User: The target is a quercetin dioxygenase-like cupin family protein from Deinococcaceae, possibly a single domain of it: MRVDRLFDSVHLEPGPGFRVRPFSGEHSTALHFHLEAGAVAAEHAHPHEQLTVILRGELEYVLEGETRVLRAGDAVFVPGNARHGGRALSEVEALEFFTPVREDLMQKLAVAEAVSSSAESSLH

The starting binder is a nanobody, numbered sequentially along its chain: QVQLQESGGGLVQPGGSLRLSCAASGDTSGINYFGWYRQAPGHQRELVAVKFNDGWEAYTESVKGRFTISRDNARKMVYLQMNSLKPEDTAVYYCNANRYTGSPSYRDKYEYWGQGTQVTVSS

The predicted pose of the binder on its target:
Amino acid sequence: MRVDRLFDSVHLEPGPGFRVRPFSGEHSTALHFHLEAGAVAAEHAHPHEQLTVILRGELEYVLEGETRVLRAGDAVFVPGNARHGGRALSEVEALEFFTPVREDLMQKLAVAEAVSSSAESSLH
Amino acid sequence: QVQLQESGGGLVQPGGSLRLSCAASGDTSGINYFGWYRQAPGHQRELVAVKFNDGWEAYTESVKGRFTISRDNARKMVYLQMNSLKPEDTAVYYCNANRYTGSPSYRDKYEYWGQGTQVTVSS
């Protein structure tokens, strides 16, 4: 059994007030996604298809130029290579799911965890 | 297939500088990041620095402010500028490259390593 404390462990910070932590199986990635109020998830694209489920807050979401406010319980499907991004109208928490694995995020997380372990080792 | 060849290692006094080079050849399309690792005798190989295609970079704590990773995509070169060298930096330094695989199960198939270059910091 492989278990991760997805919400409470080290997060990557792709931009100010924007934090993410990935957790992957063999074919998919689950992502904890957190935005402080007013923070921006910059528009980007990736070949992975994406499902986003809003857990809390209000997110002004852009998908292929269409803008809509998403709220708790809303889900959105992002096709592969579709441009998407968002701006937090309040503090936002969401889960995102990707197929195939977001190996780019997993590689960055491995680096972030490695540098944290090095610092701990040198403290004695 | 990707081949990596390091150069620029050598003997240097404490406080000195070295610049390591890594020449990449073969099919470098799809490489997500390059990195430098090091291994001292009796120790496990450890991360030193990485640089991702989007410009994101990271360093192990003991080298922050002293080492800088850089990349010249046109020449397929990766560099590690090492300043203020310390005896603790003595190791074999390896260039590393990683390709997107789409699955963690295939990661090792698309991970590439150079043969290493020795850096010795000694008075």
């Amino acid at each position: 059994m492989r278990v991760d404390r997805l919400f409470d462990s080290v997060h990557l910070e792709p931009g100010p007030g924007f934090r993410v932590r990935p957790f992957s199986g063999e074919h998919s990635t689950a992502l904890h996604f957190h935005l402080e109020a007013g923070a921006v998830a910059a528009e980007h694209a990736h070949p992975h298809e994406q499902l986003t489920v809003i857990l809390r807050g209000e997110l002004e979401y852009v998908l292929e130029g269409e803008t809509r406010v998403l709220r708790a319980g809303d889900a959105v499907f992002v096709p592969g290579n579709a441009r998407h991004g968002g701006r937090a109208l309040s503090e936002v928490e969401a889960l995102e799911f990707f197929t195939p694995v977001r190996e780019d995020l997993m590689q960055k997380l491995a680096v972030a965890e490695a540098v944290s372990s090095s610092a701990e080792s040198s403290l004695h | 297939q990707v081949q990596l060849q390091e150069s620029g290692g050598g003997l240097v006094q404490p406080g000195g500088s070295l610049r390591l080079s890594c020449a990449a050849s073969g099919d470098t399309s799809g490489i997500n990041y390059f990195g430098w690792y090091r291994q001292a005798p009796g120790h496990q190989r450890e991360l030193v620095a990485v640089k991702f295609n989007d410009g994101w970079e990271a360093y192990t704590e003991s080298v922050k402010g002293r080492f800088t990773i850089s990349r010249d995509n046109a020449r397929k070169m990766v560099y590690l500028q090492m300043n203020s060298l310390k005896p603790e930096d003595t190791a074999v330094y390896y260039c590393n490259a990683n390709r997107y695989t789409g699955s963690p199960s295939y990661r090792d198939k698309y991970e590439y390593w150079g043969q290493g270059t020795q850096v010795t910091v000694s008075s």

How does it sit?

Model: Every structure and binding effect here is a computed prediction, not an experimental finding. The binder lies along a largely helical stretch of the target. In CDR2, Val50, Phe52 and Trp56 gather around target Val111, while Asp54 forms a salt bridge with target Lys108. CDR1's Tyr33 meets target Gln107, and CDR3's Tyr100 rests against target Glu103 and Asp104. Framework residues Leu47 and Glu61 reach target Val115 and Ala119, respectively.

User: Weaker or stronger: the binder with S105R, in CDR3?

Model: Neither, as predicted. Binder Ser105 has no lasting contact, and arginine only grazes target Glu26, apparently too lightly to matter. Serine stays.

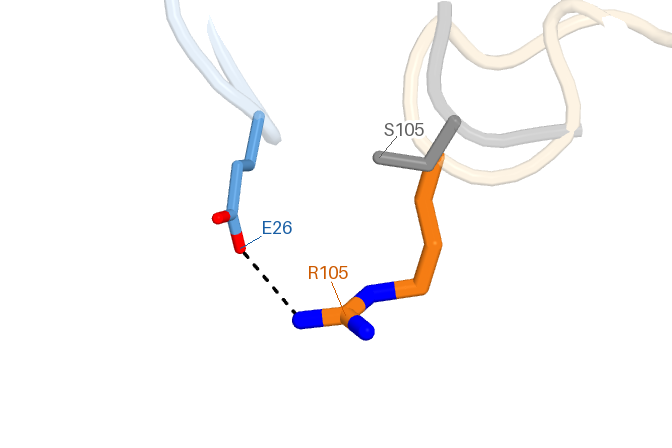
S105R beside target Glu26, with the old side chain gray, the new one orange and target residues blue. Dashes in these pictures mark polar contacts in a single prediction; only those that persist from model to model count as bonds in the text.

User: Could S103A, also in CDR3, give a tighter hold?

Model: Yes, a tighter predicted hold. Binder Ser103 brushes target Glu103, whereas alanine has no steady contact and the binder repositions. The contacts do not explain the gain. This mutant becomes the best design so far.

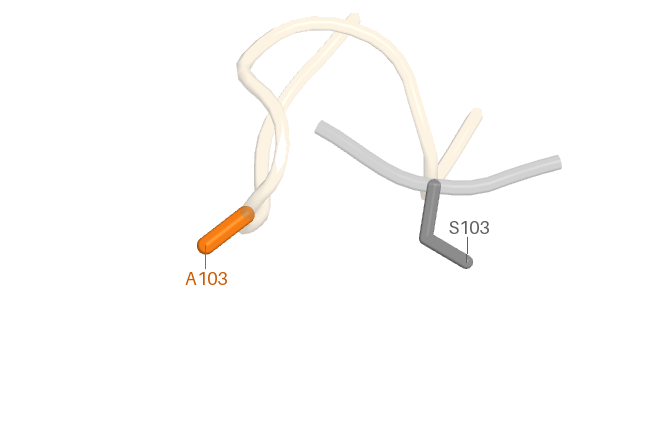
S103A, with the old binder laid onto the new pose and no target residue close enough to draw.

User: Does W56Y, in CDR2, improve affinity?

Model: No, predicted affinity drops. Binder Trp56 lies against target Leu12, Lys108 and Val111, and with tyrosine the pose is uncertain. The smaller ring may cover too little of that patch in this arrangement. Tryptophan is retained.

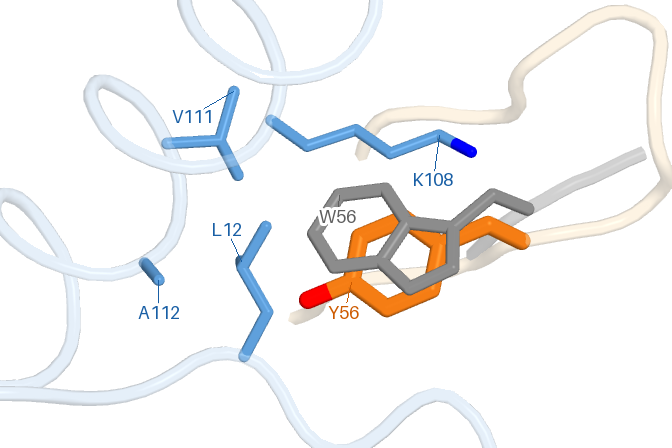
W56Y with target Leu12, Lys108, Val111 and Ala112.

User: With Ala103 in the binder, is S105R tolerated?

Model: No, much of the predicted affinity is lost. Binder Ser105 now lightly touches target Val101 and Glu103, and the arginine mutant has no reliable placement. A long side chain may be harder to accommodate with the loop this close, so serine remains.

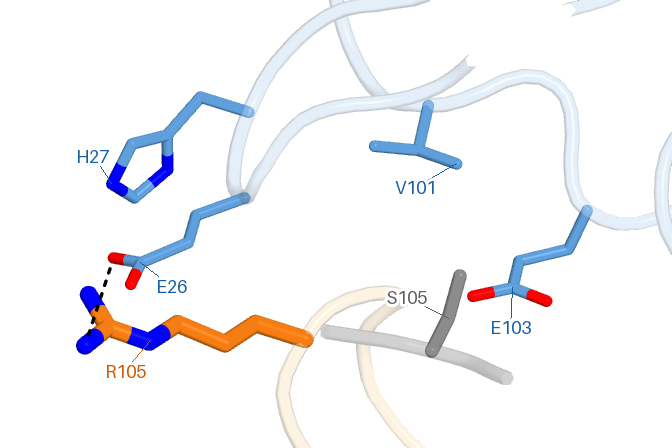
S105R with target Glu26, His27, Val101 and Glu103.

User: Weaker or stronger with Y106T, in CDR3?

Model: Weaker, the model says. Binder Tyr106 rests on target Ser24 and Met106, while threonine keeps no regular contact, probably for lack of reach. As the pose moves, binder Tyr33 trades target Val111 for Gln107, and binder Tyr100 meets target Glu103. The substitution is dropped.

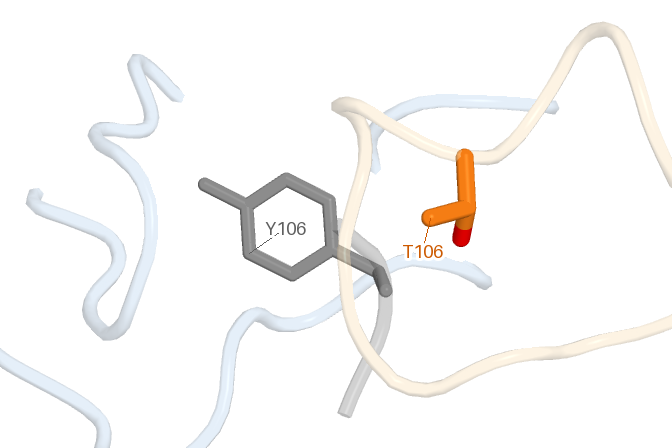
Y106T, with the old binder superimposed on the new pose and no target residue near enough to show.

User: Could D54S tighten the hold?

Model: No, the expected hold is far looser. Binder Asp54 pairs its negative charge with target Lys108. Neutral serine cannot form that salt bridge, and the pose becomes doubtful, suggesting that the pair anchors CDR2. Aspartate stays.

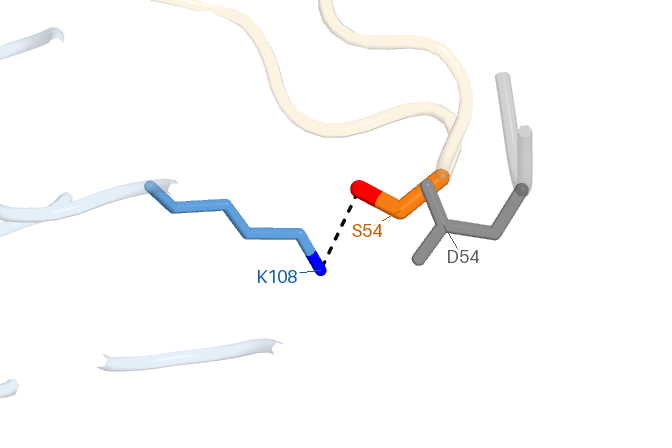
D54S beside target Lys108.

User: Does affinity improve with A58I, in CDR2?

Model: Yes, predicted affinity improves greatly. Binder Ala58 only skims target Val111, but isoleucine packs against both Val111 and Ala112, plausibly filling a nonpolar gap along the helix. The binder resettles, and its Trp56 leaves target Val111 and gains Pro14. Hydrogen bonds also appear from binder Tyr100 to the target's Gln107 backbone, and from the binder's Ser105 backbone to target Glu103. This is now the best design so far.

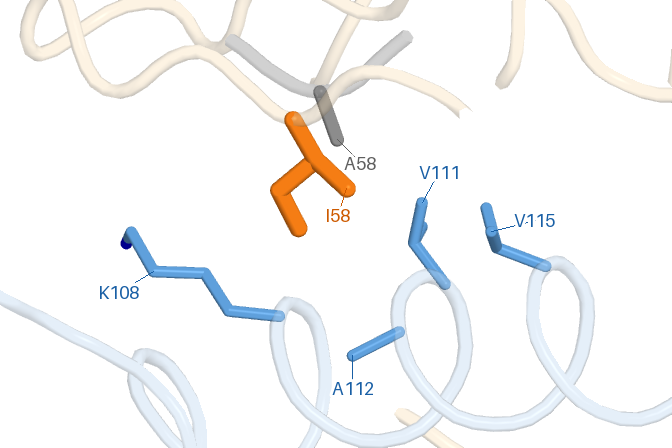
A58I with target Lys108, Val111, Ala112 and Val115.

User: Is Y106V tolerated?

Model: No, computed affinity falls. Binder Tyr106 now spans target Val101, Glu103, Met106 and Gln107, and valine holds none of them steadily. In the altered pose, binder Pro104 meets target Glu103, but Tyr100 and the Ser105 backbone lose their hydrogen bonds to the target. The ring seems to brace CDR3, and it stays.

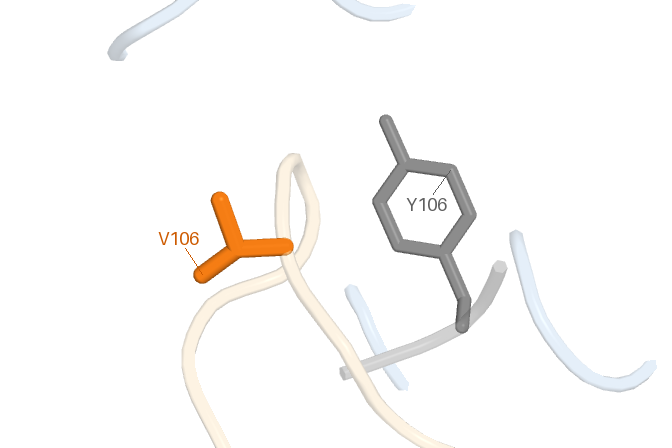
Y106V, with the old binder laid onto the new pose and no target residue within drawing range.

User: Weaker or stronger with F52N?

Model: Much weaker, by prediction. Binder Phe52 presses against target Gln107, Lys108 and Val111, and with asparagine the model finds no convincing pose. A small polar amide probably cannot replace a ring lying across valine and the carbon stems of its neighbors. Phenylalanine is kept.

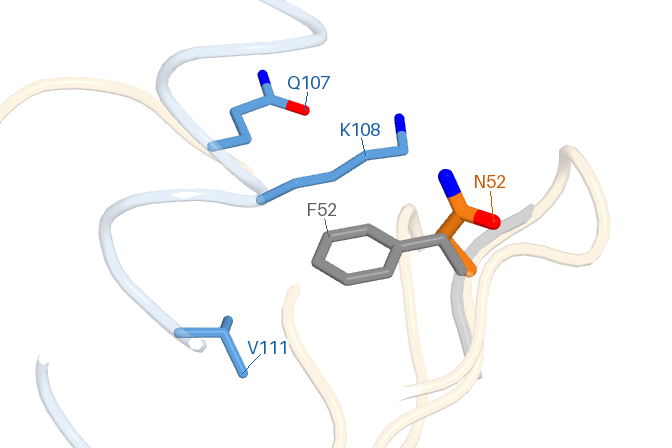
F52N laid onto the earlier design's pose, with target Gln107, Lys108 and Val111.

User: Could I58W give a firmer grip?

Model: No, the modelled grip is far looser. Tryptophan contacts target Val115 in place of isoleucine's partners, Val111 and Ala112. Binder Trp56 loses target Pro14, and binder Tyr100 and Ser105 lose their hydrogen bonds to target Gln107. The ring looks too bulky for the space, so isoleucine stays.

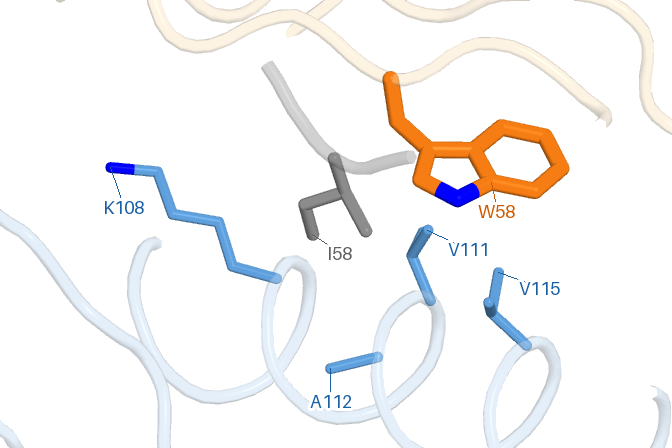
I58W with target Lys108, Val111, Ala112 and Val115.

User: With Ile58 in the binder, does S105R improve affinity?

Model: No, affinity is predicted to drop. Binder Ser105 now hydrogen-bonds to target Glu103 and Gln107 through its backbone, and to Glu103 through its side chain. Arginine exchanges these for packing and a salt bridge with target Glu26. The pose changes, binder Tyr100 loses its bond to target Gln107, and binder Tyr106 leaves target Glu103 and Met106. One charge pair apparently cannot repay those losses, and serine remains.

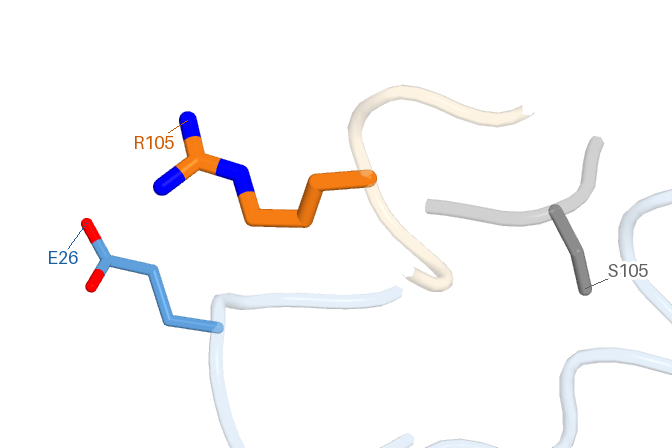
S105R beside target Glu26, with the old binder laid onto the new pose.

User: Is I58V tolerated?

Model: No, the predicted loss is large. One carbon shorter, valine keeps target Val111 but misses Ala112. The binder shifts, bringing its Asn32 against target Gln107, while its Tyr100 and Ser105 lose their hydrogen bonds to that residue. Isoleucine's extra reach seems to help seat the whole binder, and it is retained.

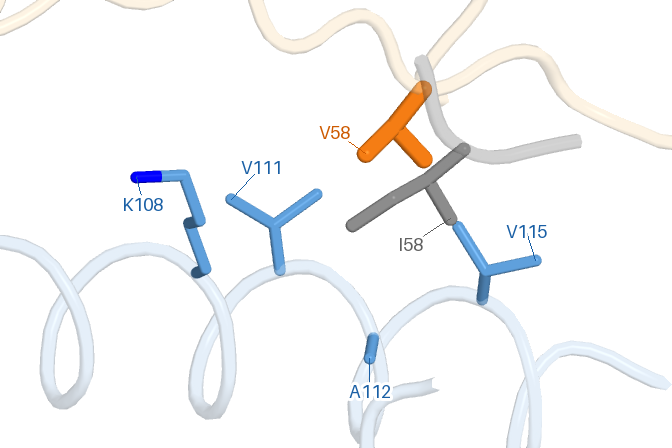
I58V with target Lys108, Val111, Ala112 and Val115.

User: Weaker or stronger with W56Y, now that the binder carries Ile58?

Model: Stronger, the model predicts. Here binder Trp56 contacts target Leu12, Pro14, Leu105 and Lys108. Tyrosine keeps Leu12 and Lys108, adds packing against target Glu13, and hydrogen-bonds to that residue's backbone. The same substitution lowered predicted affinity earlier, so the pose adopted with Ile58 probably brings the hydroxyl within reach of a partner. This mutant becomes the best design so far.

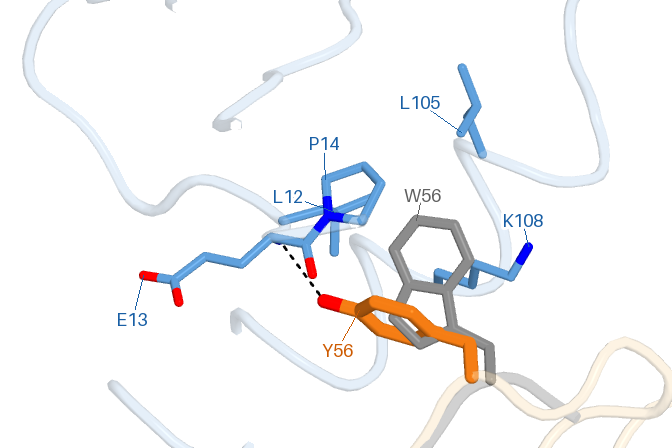
W56Y with target Leu12, Glu13, Pro14, Leu105 and Lys108.

User: Could Y106S tighten the hold?

Model: No, a looser hold is expected. Serine keeps none of tyrosine's contacts with target Val101, Glu103, Met106 and Gln107, and binder Tyr100 and Ser105 again lose their bonds to target Gln107. As with threonine and valine, the side chain appears too short. Tyrosine stays.

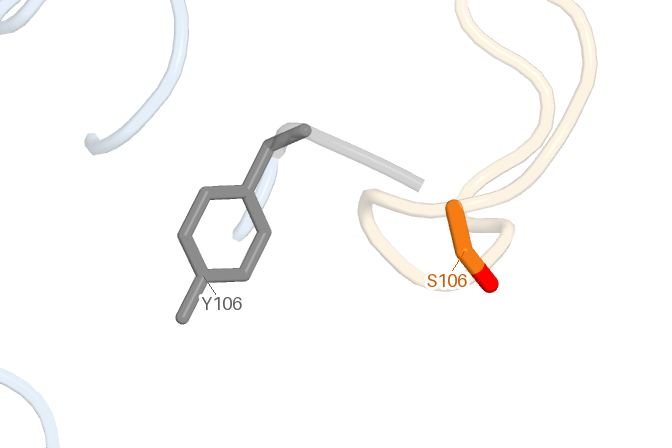
Y106S, with the old binder overlaid on the new pose and no target residue close enough to draw.

User: Does Y56I improve affinity?

Model: No, computed affinity drops sharply. Isoleucine retains only target Lys108, giving up Leu12, Glu13 and the backbone hydrogen bond. Binder Ile58 also loses target Ala112, while binder Tyr100 and Tyr106 lose their bond and packing, respectively, with target Gln107. Nonpolar character alone seems insufficient, and the substitution is discarded.

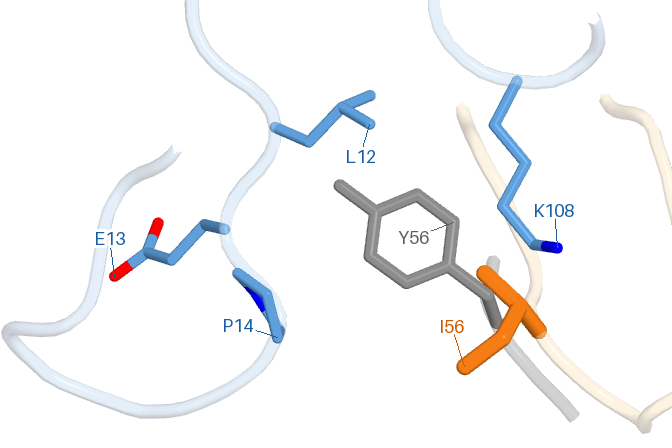
Y56I with target Leu12, Glu13, Pro14 and Lys108.

User: Is Y56N tolerated?

Model: No, predicted affinity is far lower. Tyrosine bridges target Leu12, Glu13 and Lys108, whereas the asparagine mutant cannot be placed with confidence. Asparagine can form hydrogen bonds, but probably lacks the ring's length and packing surface. Tyrosine remains.

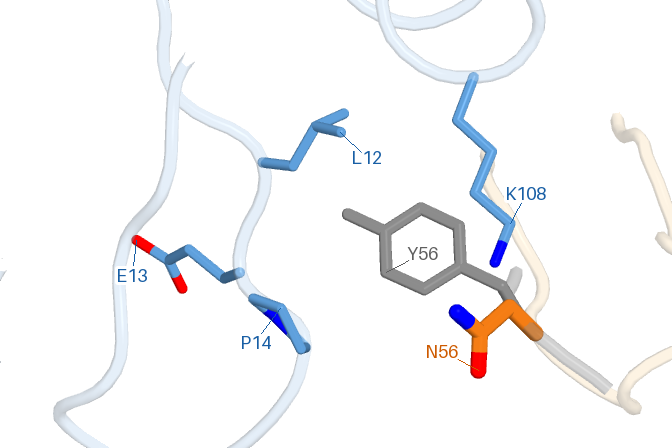
Y56N with target Leu12, Glu13, Pro14 and Lys108.

User: Which design is best overall?

Model: The one carrying S103A, A58I and W56Y, which has a confidently modelled interface and is predicted to bind far better than the start: QVQLQESGGGLVQPGGSLRLSCAASGDTSGINYFGWYRQAPGHQRELVAVKFNDGYEIYTESVKGRFTISRDNARKMVYLQMNSLKPEDTAVYYCNANRYTGAPSYRDKYEYWGQGTQVTVSS

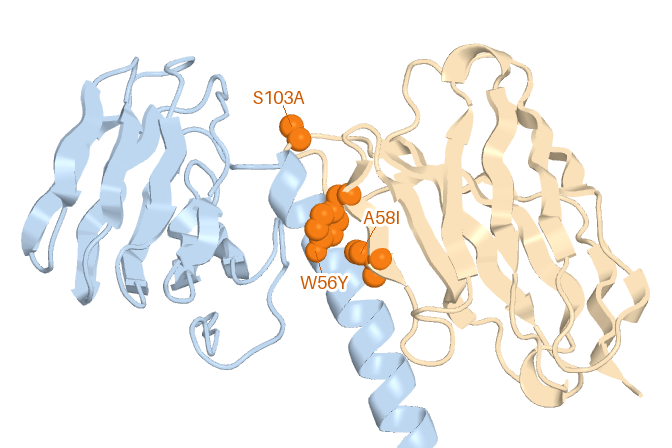
The whole final complex, with the target pale blue, the binder pale orange and side chains that differ from the start as orange spheres.

User: What does this target want from a binder?

Model: The predictions favor close packing along the target helix bearing Gln107, Lys108, Val111 and Ala112. On the binder, that means an aromatic ring at 52, a negative charge at 54 facing target Lys108, and isoleucine at 58, where alanine and valine seem too small and tryptophan too large. With Ile58 present, tyrosine is preferred at binder position 56, bonding to the backbone of the target's Glu13 loop. Binder Tyr33, Val50 and Leu47 add packing around target Val111 and Val115, though none is varied here.

In CDR3, the predictions favor Ala103, Ser105 for its bonds to target Glu103 and Gln107, and a broad Tyr106 reaching target Val101 and Met106. They disfavor shorter side chains at binder position 106, nonaromatic ones at 56, arginine at 105 in this pose, and changes that break binder Tyr100's hydrogen bond to target Gln107.